The starting design is a 113-residue nanobody that finds no well-defined resting place on its target, the CRISPR-associated endoribonuclease Cas2 from Bacteroidales. Every structure and every judgement of binding here is a computed prediction, not a measurement.

Target sequence: MHILVTYDVDTTSKEGARRLRHVAKACIDYGQRVQNSVFECEVTEAQYCLLIERIKRIIDMSLDSVRFYILNKNENKRVKVIGVETAYKVNNALII

Starting nanobody: EVQLVESGGGVVQPGGSLRLSCVASRISSPLLLMAWYRQTPGNQRDWLATILFSGASDYADSVKGRFTVSRDNAKNTVYLQMNSLRPEDTALYYCRDNIREYWGQGTLVTVSS

The two are predicted to dock like this:
Amino acid sequence: MHILVTYDVDTTSKEGARRLRHVAKACIDYGQRVQNSVFECEVTEAQYCLLIERIKRIIDMSLDSVRFYILNKNENKRVKVIGVETAYKVNNALII
Amino acid sequence: EVQLVESGGGVVQPGGSLRLSCVASRISSPLLLMAWYRQTPGNQRDWLATILFSGASDYADSVKGRFTVSRDNAKNTVYLQMNSLRPEDTALYYCRDNIREYWGQGTLVTVSS
Repeated sequence: MHILVTYDVDTTSKEGARRLRHVAKACIDYGQRVQNSVFECEVTEAQYCLLIERIKRIIDMSLDSVRFYILNKNENKRVKVIGVETAYKVNNALII
Repeated sequence: EVQLVESGGGVVQPGGSLRLSCVASRISSPLLLMAWYRQTPGNQRDWLATILFSGASDYADSVKGRFTVSRDNAKNTVYLQMNSLRPEDTALYYCRDNIREYWGQGTLVTVSS
């Protein structure tokens, strides 16, 4: 299955900068970086579940957010969000 | 705000081909996750295909092997190549930015025998 992973990690601290690097490292095992905080991954359902669990262990659920988009289904059932459930601003990824 | 404009719709005979285009403007970030849908009167919009920034794509079973989605990132454009068209492909075709949740206006495709 193809997925898009977008993340917004609070990097105002050294701990946040570390979490950002570790989220990226987790995503690299399954796919390719396409923007600073965006990965395209190809995974089995088992690998998808493992990736979610790994990212949950890395992020701060009160500061960070990660969104998972699954390509081959209706969008309403194919977005999973962990962490802060605010709308993700794709435009922030391009300002860099 | 993003603006999506579809084009390339028209009237074609069964077995024919059309190429649809979706041009994005007023964007400050890449088109990360783009999709094509279609709608017939009285029905909800049906998903057809999705394409990632890299060009990796997926298709609904009803169009797999006949339709091909592609993109030109330099032009902020996504395409839908439709081959072996059938009367049941007659619909209003939309592109959508599935990250920004923004729809284009649609372009009409009519396949008439």

Residues are numbered sequentially along each chain, with no antibody numbering scheme. Edits are always in the nanobody, and each variant is compared with the parent, the best design up to that point.

What does D58L/I99Y do? It replaces an acid in CDR2 with leucine and a branched CDR3 side chain with an aromatic one. Neither old residue has a known partner, since the parent's placement is uncertain.

Prediction: The variant ranks worse. Its placement is also uncertain, so contacts cannot explain the drop.

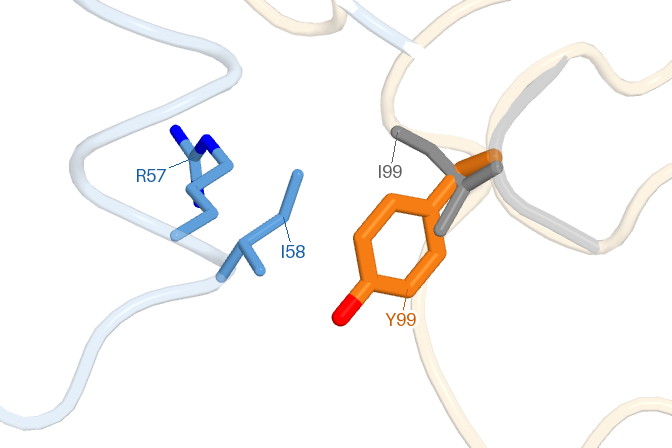
I99Y near target Arg57 and Ile58, with the parent overlaid on the variant's pose; in the close-ups, old side chains are gray, new ones orange and target residues blue. Dashes in these pictures mark polar contacts in a single prediction; the text counts only contacts that most of the models share.

What if the same leucine is paired with the removal of a positively charged CDR3 side chain, in D58L/R96G?

Prediction: Predicted binding is weaker, and the nanobody still has no reliable position.

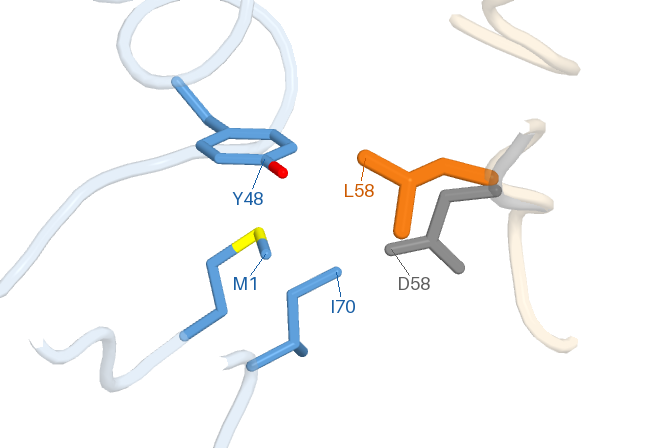
D58L near target Met1, Tyr48 and Ile70, with the parent overlaid on the variant's pose.

How does L32I/R96N fare, moving the branch point of a CDR1 side chain and making Arg96 short and neutral?

Prediction: It comes out behind in the prediction, with no trustworthy interface to show why.

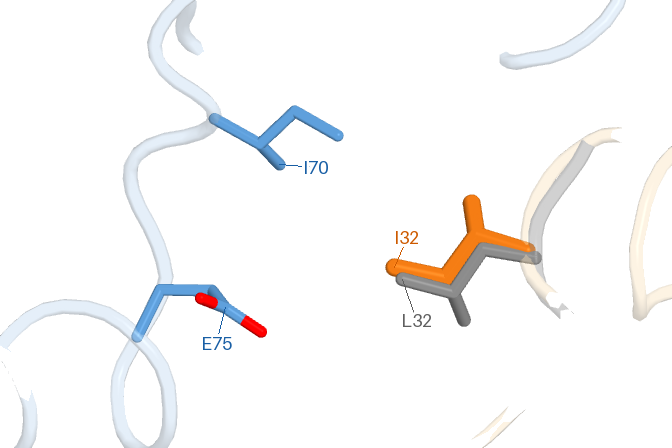
L32I near target Ile70 and Glu75, with the parent overlaid on the variant's pose.

What follows from P30G/I99W, which trades a rigid CDR1 proline for flexible glycine and puts a large ring in CDR3?

Prediction: The pair is predicted to destabilize the complex, whose arrangement stays unresolved.

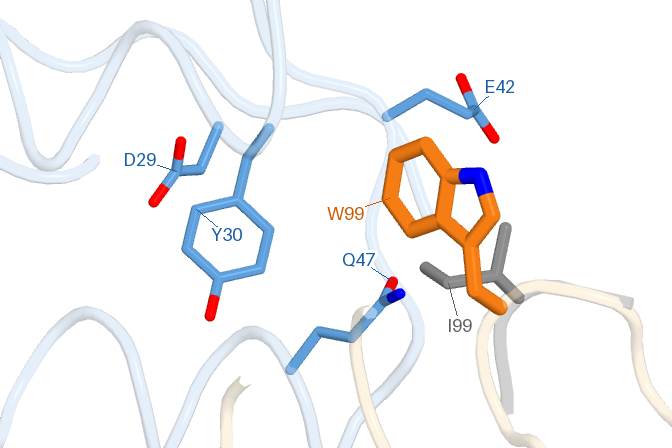
I99W near target Asp29, Tyr30, Glu42 and Gln47, with the parent overlaid on the variant's pose.

How about small polar residues in place of a CDR2 leucine and the CDR3 arginine, as in L52S/R96N?

Prediction: This ranks worse, again without a dependable pose.

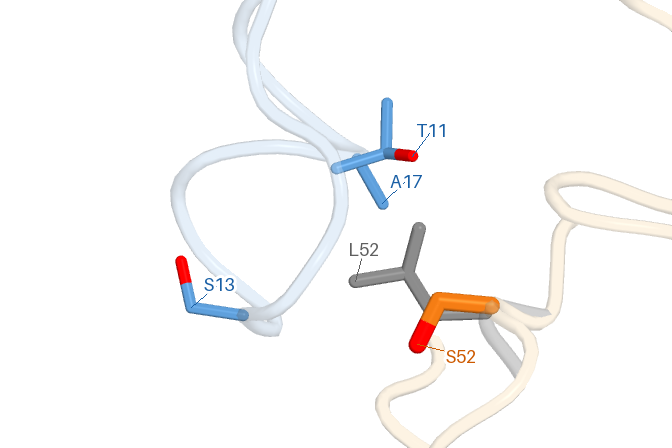
L52S near target Thr11, Ser13 and Ala17, with the parent overlaid on the variant's pose.

What happens with L52V/D58N, two modest CDR2 edits that shorten a hydrophobic side chain and neutralize an acid?

Prediction: Binding is expected to be weaker, and no clear docking site emerges.

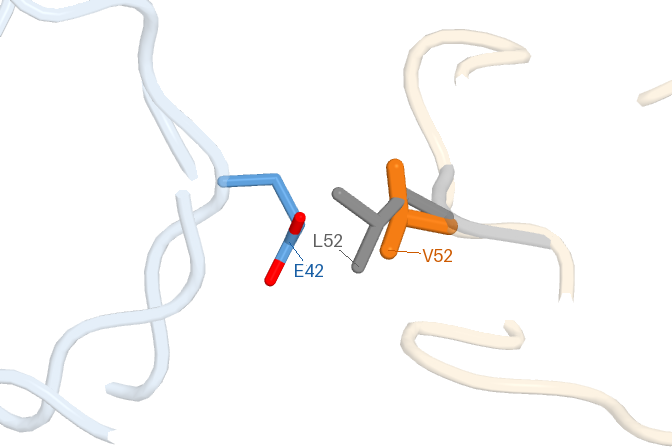
L52V near target Glu42, with the parent overlaid on the variant's pose.

And if CDR2 grows instead, gaining an indole ring and an amide through L52W/S54N?

Prediction: The variant falls behind in the prediction and remains unsettled. The parent is still the starting design.

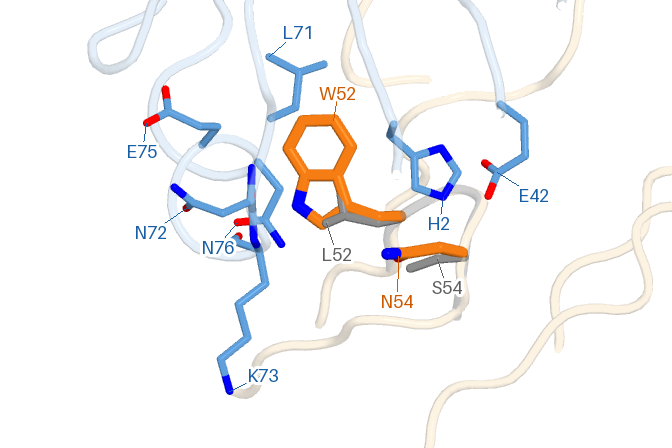
L52W/S54N near target His2, Glu42, Leu71 and Asn76, with the parent overlaid on the variant's pose.

What does A56Y do on its own? Ala56, also in CDR2, offers only a methyl group and has no established partner.

Prediction: The variant ranks better and becomes the parent, now with a defined pose. Tyr56 lies against His2 and Leu71, both on target strands, and hydrogen-bonds to His2. Tyrosine can cover a hydrophobic side chain while engaging a polar neighbour, which probably helps anchor the nanobody here.

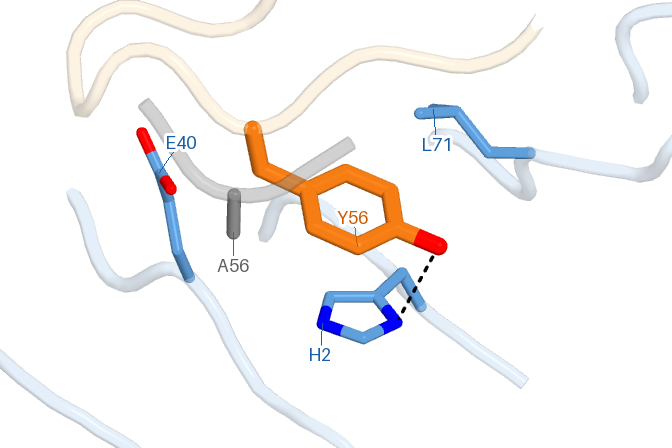
A56Y with target His2, Glu40 and Leu71.

How does this parent respond to P30N/N98E? Pro30 in CDR1 rests against target Gln35, while Asn98 in CDR3 only grazes target Tyr69.

Prediction: The modelled interface improves, and both edits are kept. The pose shifts, and Glu98 lies along target Lys77, forming a salt bridge. Asn30 merely brushes target Val34 and Gln35, while framework Trp47 gains contact with target Asn76. The salt bridge is a plausible source of the gain, although the nanobody's like-charged Arg96 also ends up near Lys77, and neither edit is tested alone.

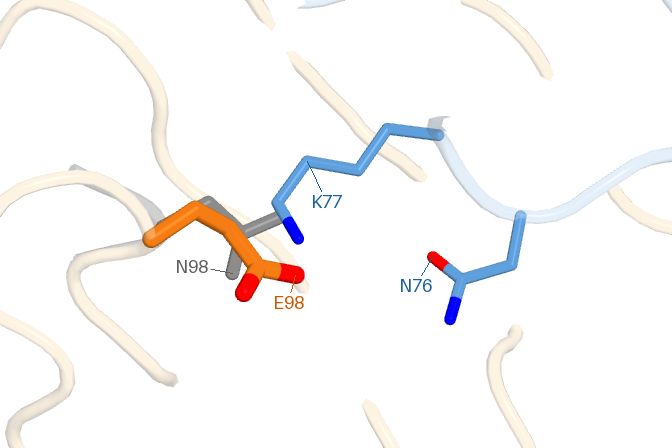
N98E with target Asn76 and Lys77.

What is the effect of S28R/L52A? Ser28 in CDR1 hydrogen-bonds to target Asn91, and Leu52 sits against target Glu40 and Leu71.

Prediction: Predicted binding is weaker. Arg28 finds no lasting partner, and Ala52 hardly reaches Glu40 or Leu71. The nanobody's Leu32 picks up target Gln35, but Trp47 loses target Asn76 and Thr50 loses Leu71. The lost hydrogen bond, the thinner packing or both could be responsible.

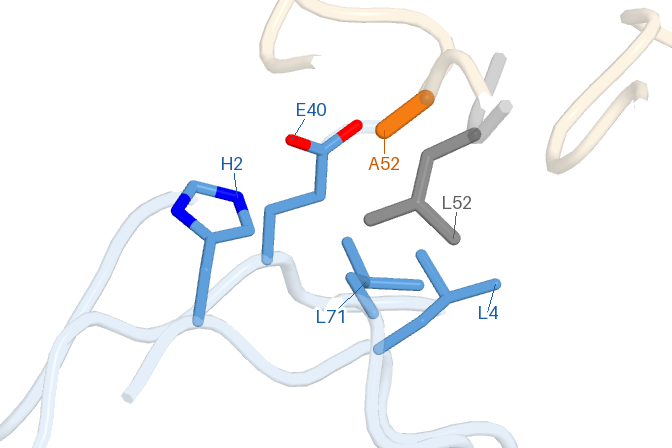
L52A with target His2, Leu4, Glu40 and Leu71.

What happens when Y56S keeps a hydroxyl but removes the ring that covers target His2 and Leu71?

Prediction: The variant ranks far worse. Ser56 makes only glancing contact with either residue, and the pose moves. Trp47 leaves target Asn74 and Asn76. New contacts from the nanobody's Leu32, Leu52 and Asp58 do not compensate, nor does the separation of Arg96 from target Lys77. The ring's reach and surface appear to be what matters.

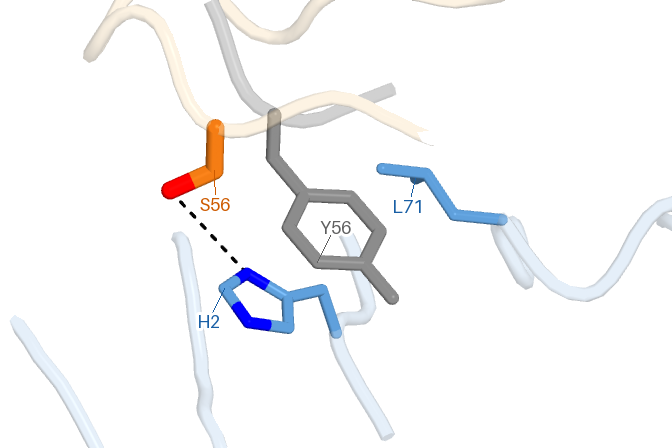
Y56S with target His2 and Leu71.

How does F53Y/D58T compare? In CDR2, Phe53 leans on target Val34 and hydrogen-bonds through its backbone to Glu40. Asp58 hydrogen-bonds to the target backbone at Lys73 and Asn74.

Prediction: It comes out far ahead in the prediction and becomes the parent. Tyr53 keeps the phenylalanine's contacts, while Thr58 gives up the aspartate's hydrogen bonds and settles against Leu71. Elsewhere, Asn30 gains a backbone hydrogen bond to target Gln35, Leu32 meets that same residue, and Leu52 reaches target His2. A small, uncharged side chain may suit the edge of the Leu71 patch better than an acid, but the two edits share the credit.

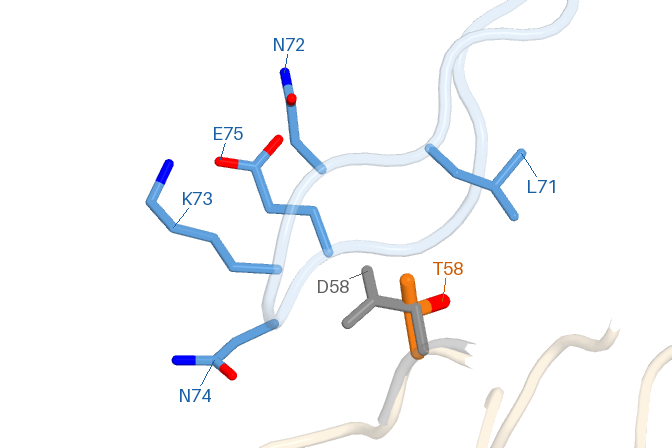
D58T with target Leu71, Asn72, Lys73, Asn74 and Glu75.

What do two CDR2 aspartates, Y56D/Y59D, do to this parent? Tyr56 covers target His2 and Leu71, whereas Tyr59 only skims target Asn74.

Prediction: The pair is predicted to destabilize the complex greatly, and the pose becomes uncertain. Replacing a ring with a short, charged group beside Leu71 is a likely cause, though the edit at 59 may contribute.

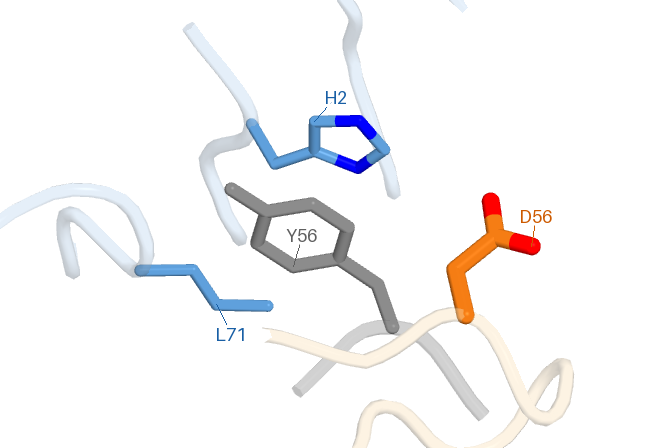
Y56D with target His2 and Leu71.

What about L52S alone, now that Leu52 nestles among target His2, Leu4, Glu40 and Leu71?

Prediction: Predicted binding is much weaker, and the nanobody no longer docks in a definite way. Serine is presumably too small and polar to fill the space between these strand residues.

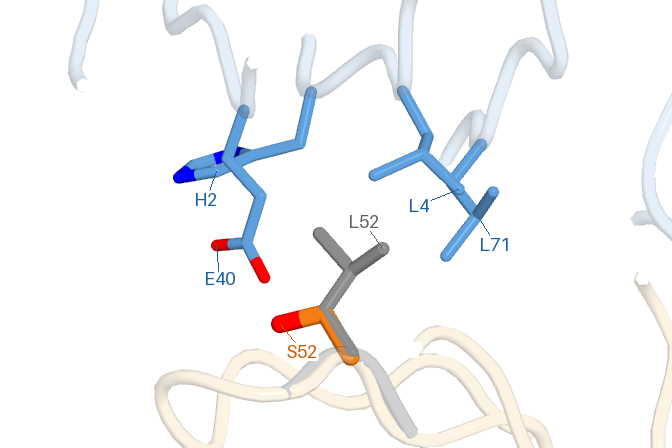
L52S with target His2, Leu4, Glu40 and Leu71, the variant overlaid on the parent's pose.

How does Y56S play out with Tyr53 and Thr58 present? Tyr56 still rests on target His2 and Leu71.

Prediction: The modelled interface deteriorates sharply. Ser56 just brushes His2 and misses Leu71, and framework Asp61 loses its hydrogen bond to target Asn74. The ring therefore seems important in both parents.

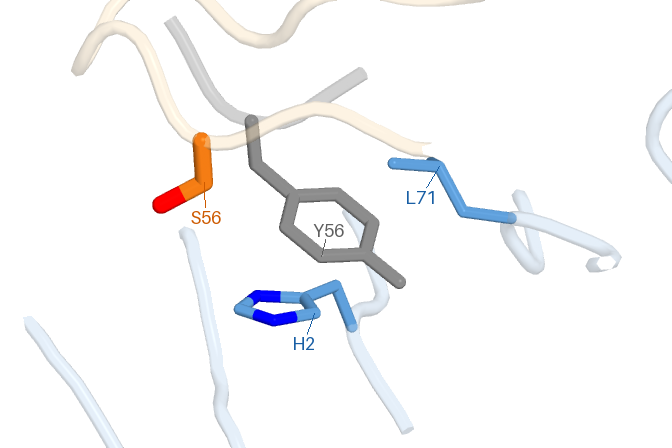
Y56S in the parent carrying Tyr53 and Thr58, with target His2 and Leu71.

What comes of exchanging hydrophobic residues for others of similar size, in L52M/I99L? Leu52 contacts target His2, Leu4, Glu40 and Leu71, and Ile99 contacts target Leu4, Tyr69 and Tyr88.

Prediction: The variant ranks about level with the parent, which is retained. Met52 and Leu99 keep the same partners, suggesting that these sites accept some change of shape if nonpolar bulk is preserved.

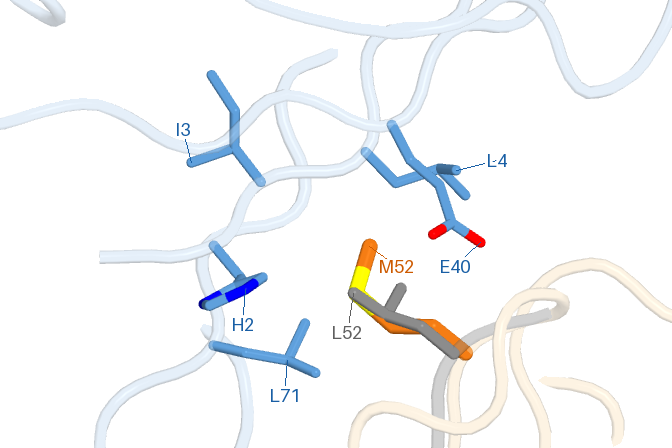
L52M with target His2, Ile3, Leu4, Glu40 and Leu71.

The best design overall carries P30N/F53Y/A56Y/D58T/N98E. It ranks far better than the start and has a confidently predicted interface.

Final nanobody: EVQLVESGGGVVQPGGSLRLSCVASRISSNLLLMAWYRQTPGNQRDWLATILYSGYSTYADSVKGRFTVSRDNAKNTVYLQMNSLRPEDTALYYCRDEIREYWGQGTLVTVSS

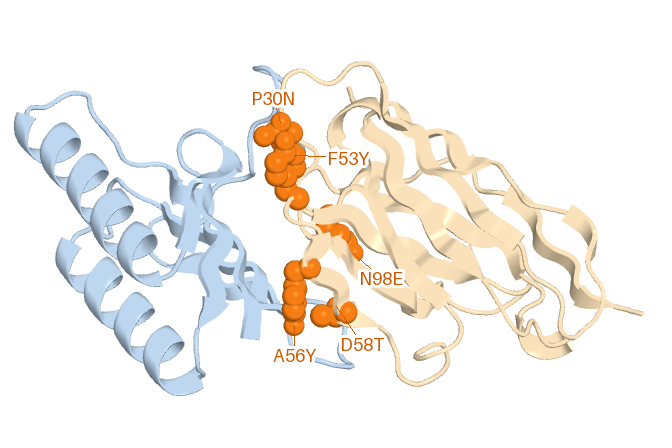
The whole final complex, with the target pale blue, the nanobody pale orange and the side chains that differ from the start as orange spheres.

Against this target, the predictions favor covering the strand surface around His2, Leu4 and Leu71, chiefly with CDR2. The clearest preferences are tyrosine at nanobody position 56 and a sizeable hydrophobic side chain, leucine or methionine, at 52. The nanobody's Leu33, Thr50 and Thr58 also gather around Leu71, and an aliphatic residue at 99 meets target Leu4, Tyr69 and Tyr88.

Around this core, the predictions favor a design with complementary partners, though these are not tested singly. An aromatic ring at 53 lies on target Val34, Ser54 and the backbone of 53 hydrogen-bond to target Glu40, and Asn30 and Leu32 engage target Gln35. An acid at 98 pairs with target Lys77. Framework Tyr37, Trp47, Asp61 and Lys64 hold the target loop from Asn74 to Asn76.

What the predictions most clearly disfavor is a small polar side chain at 52 or 56. Alanine at 52 and aspartate at 56 also look unfavorable, although each is introduced only alongside another edit.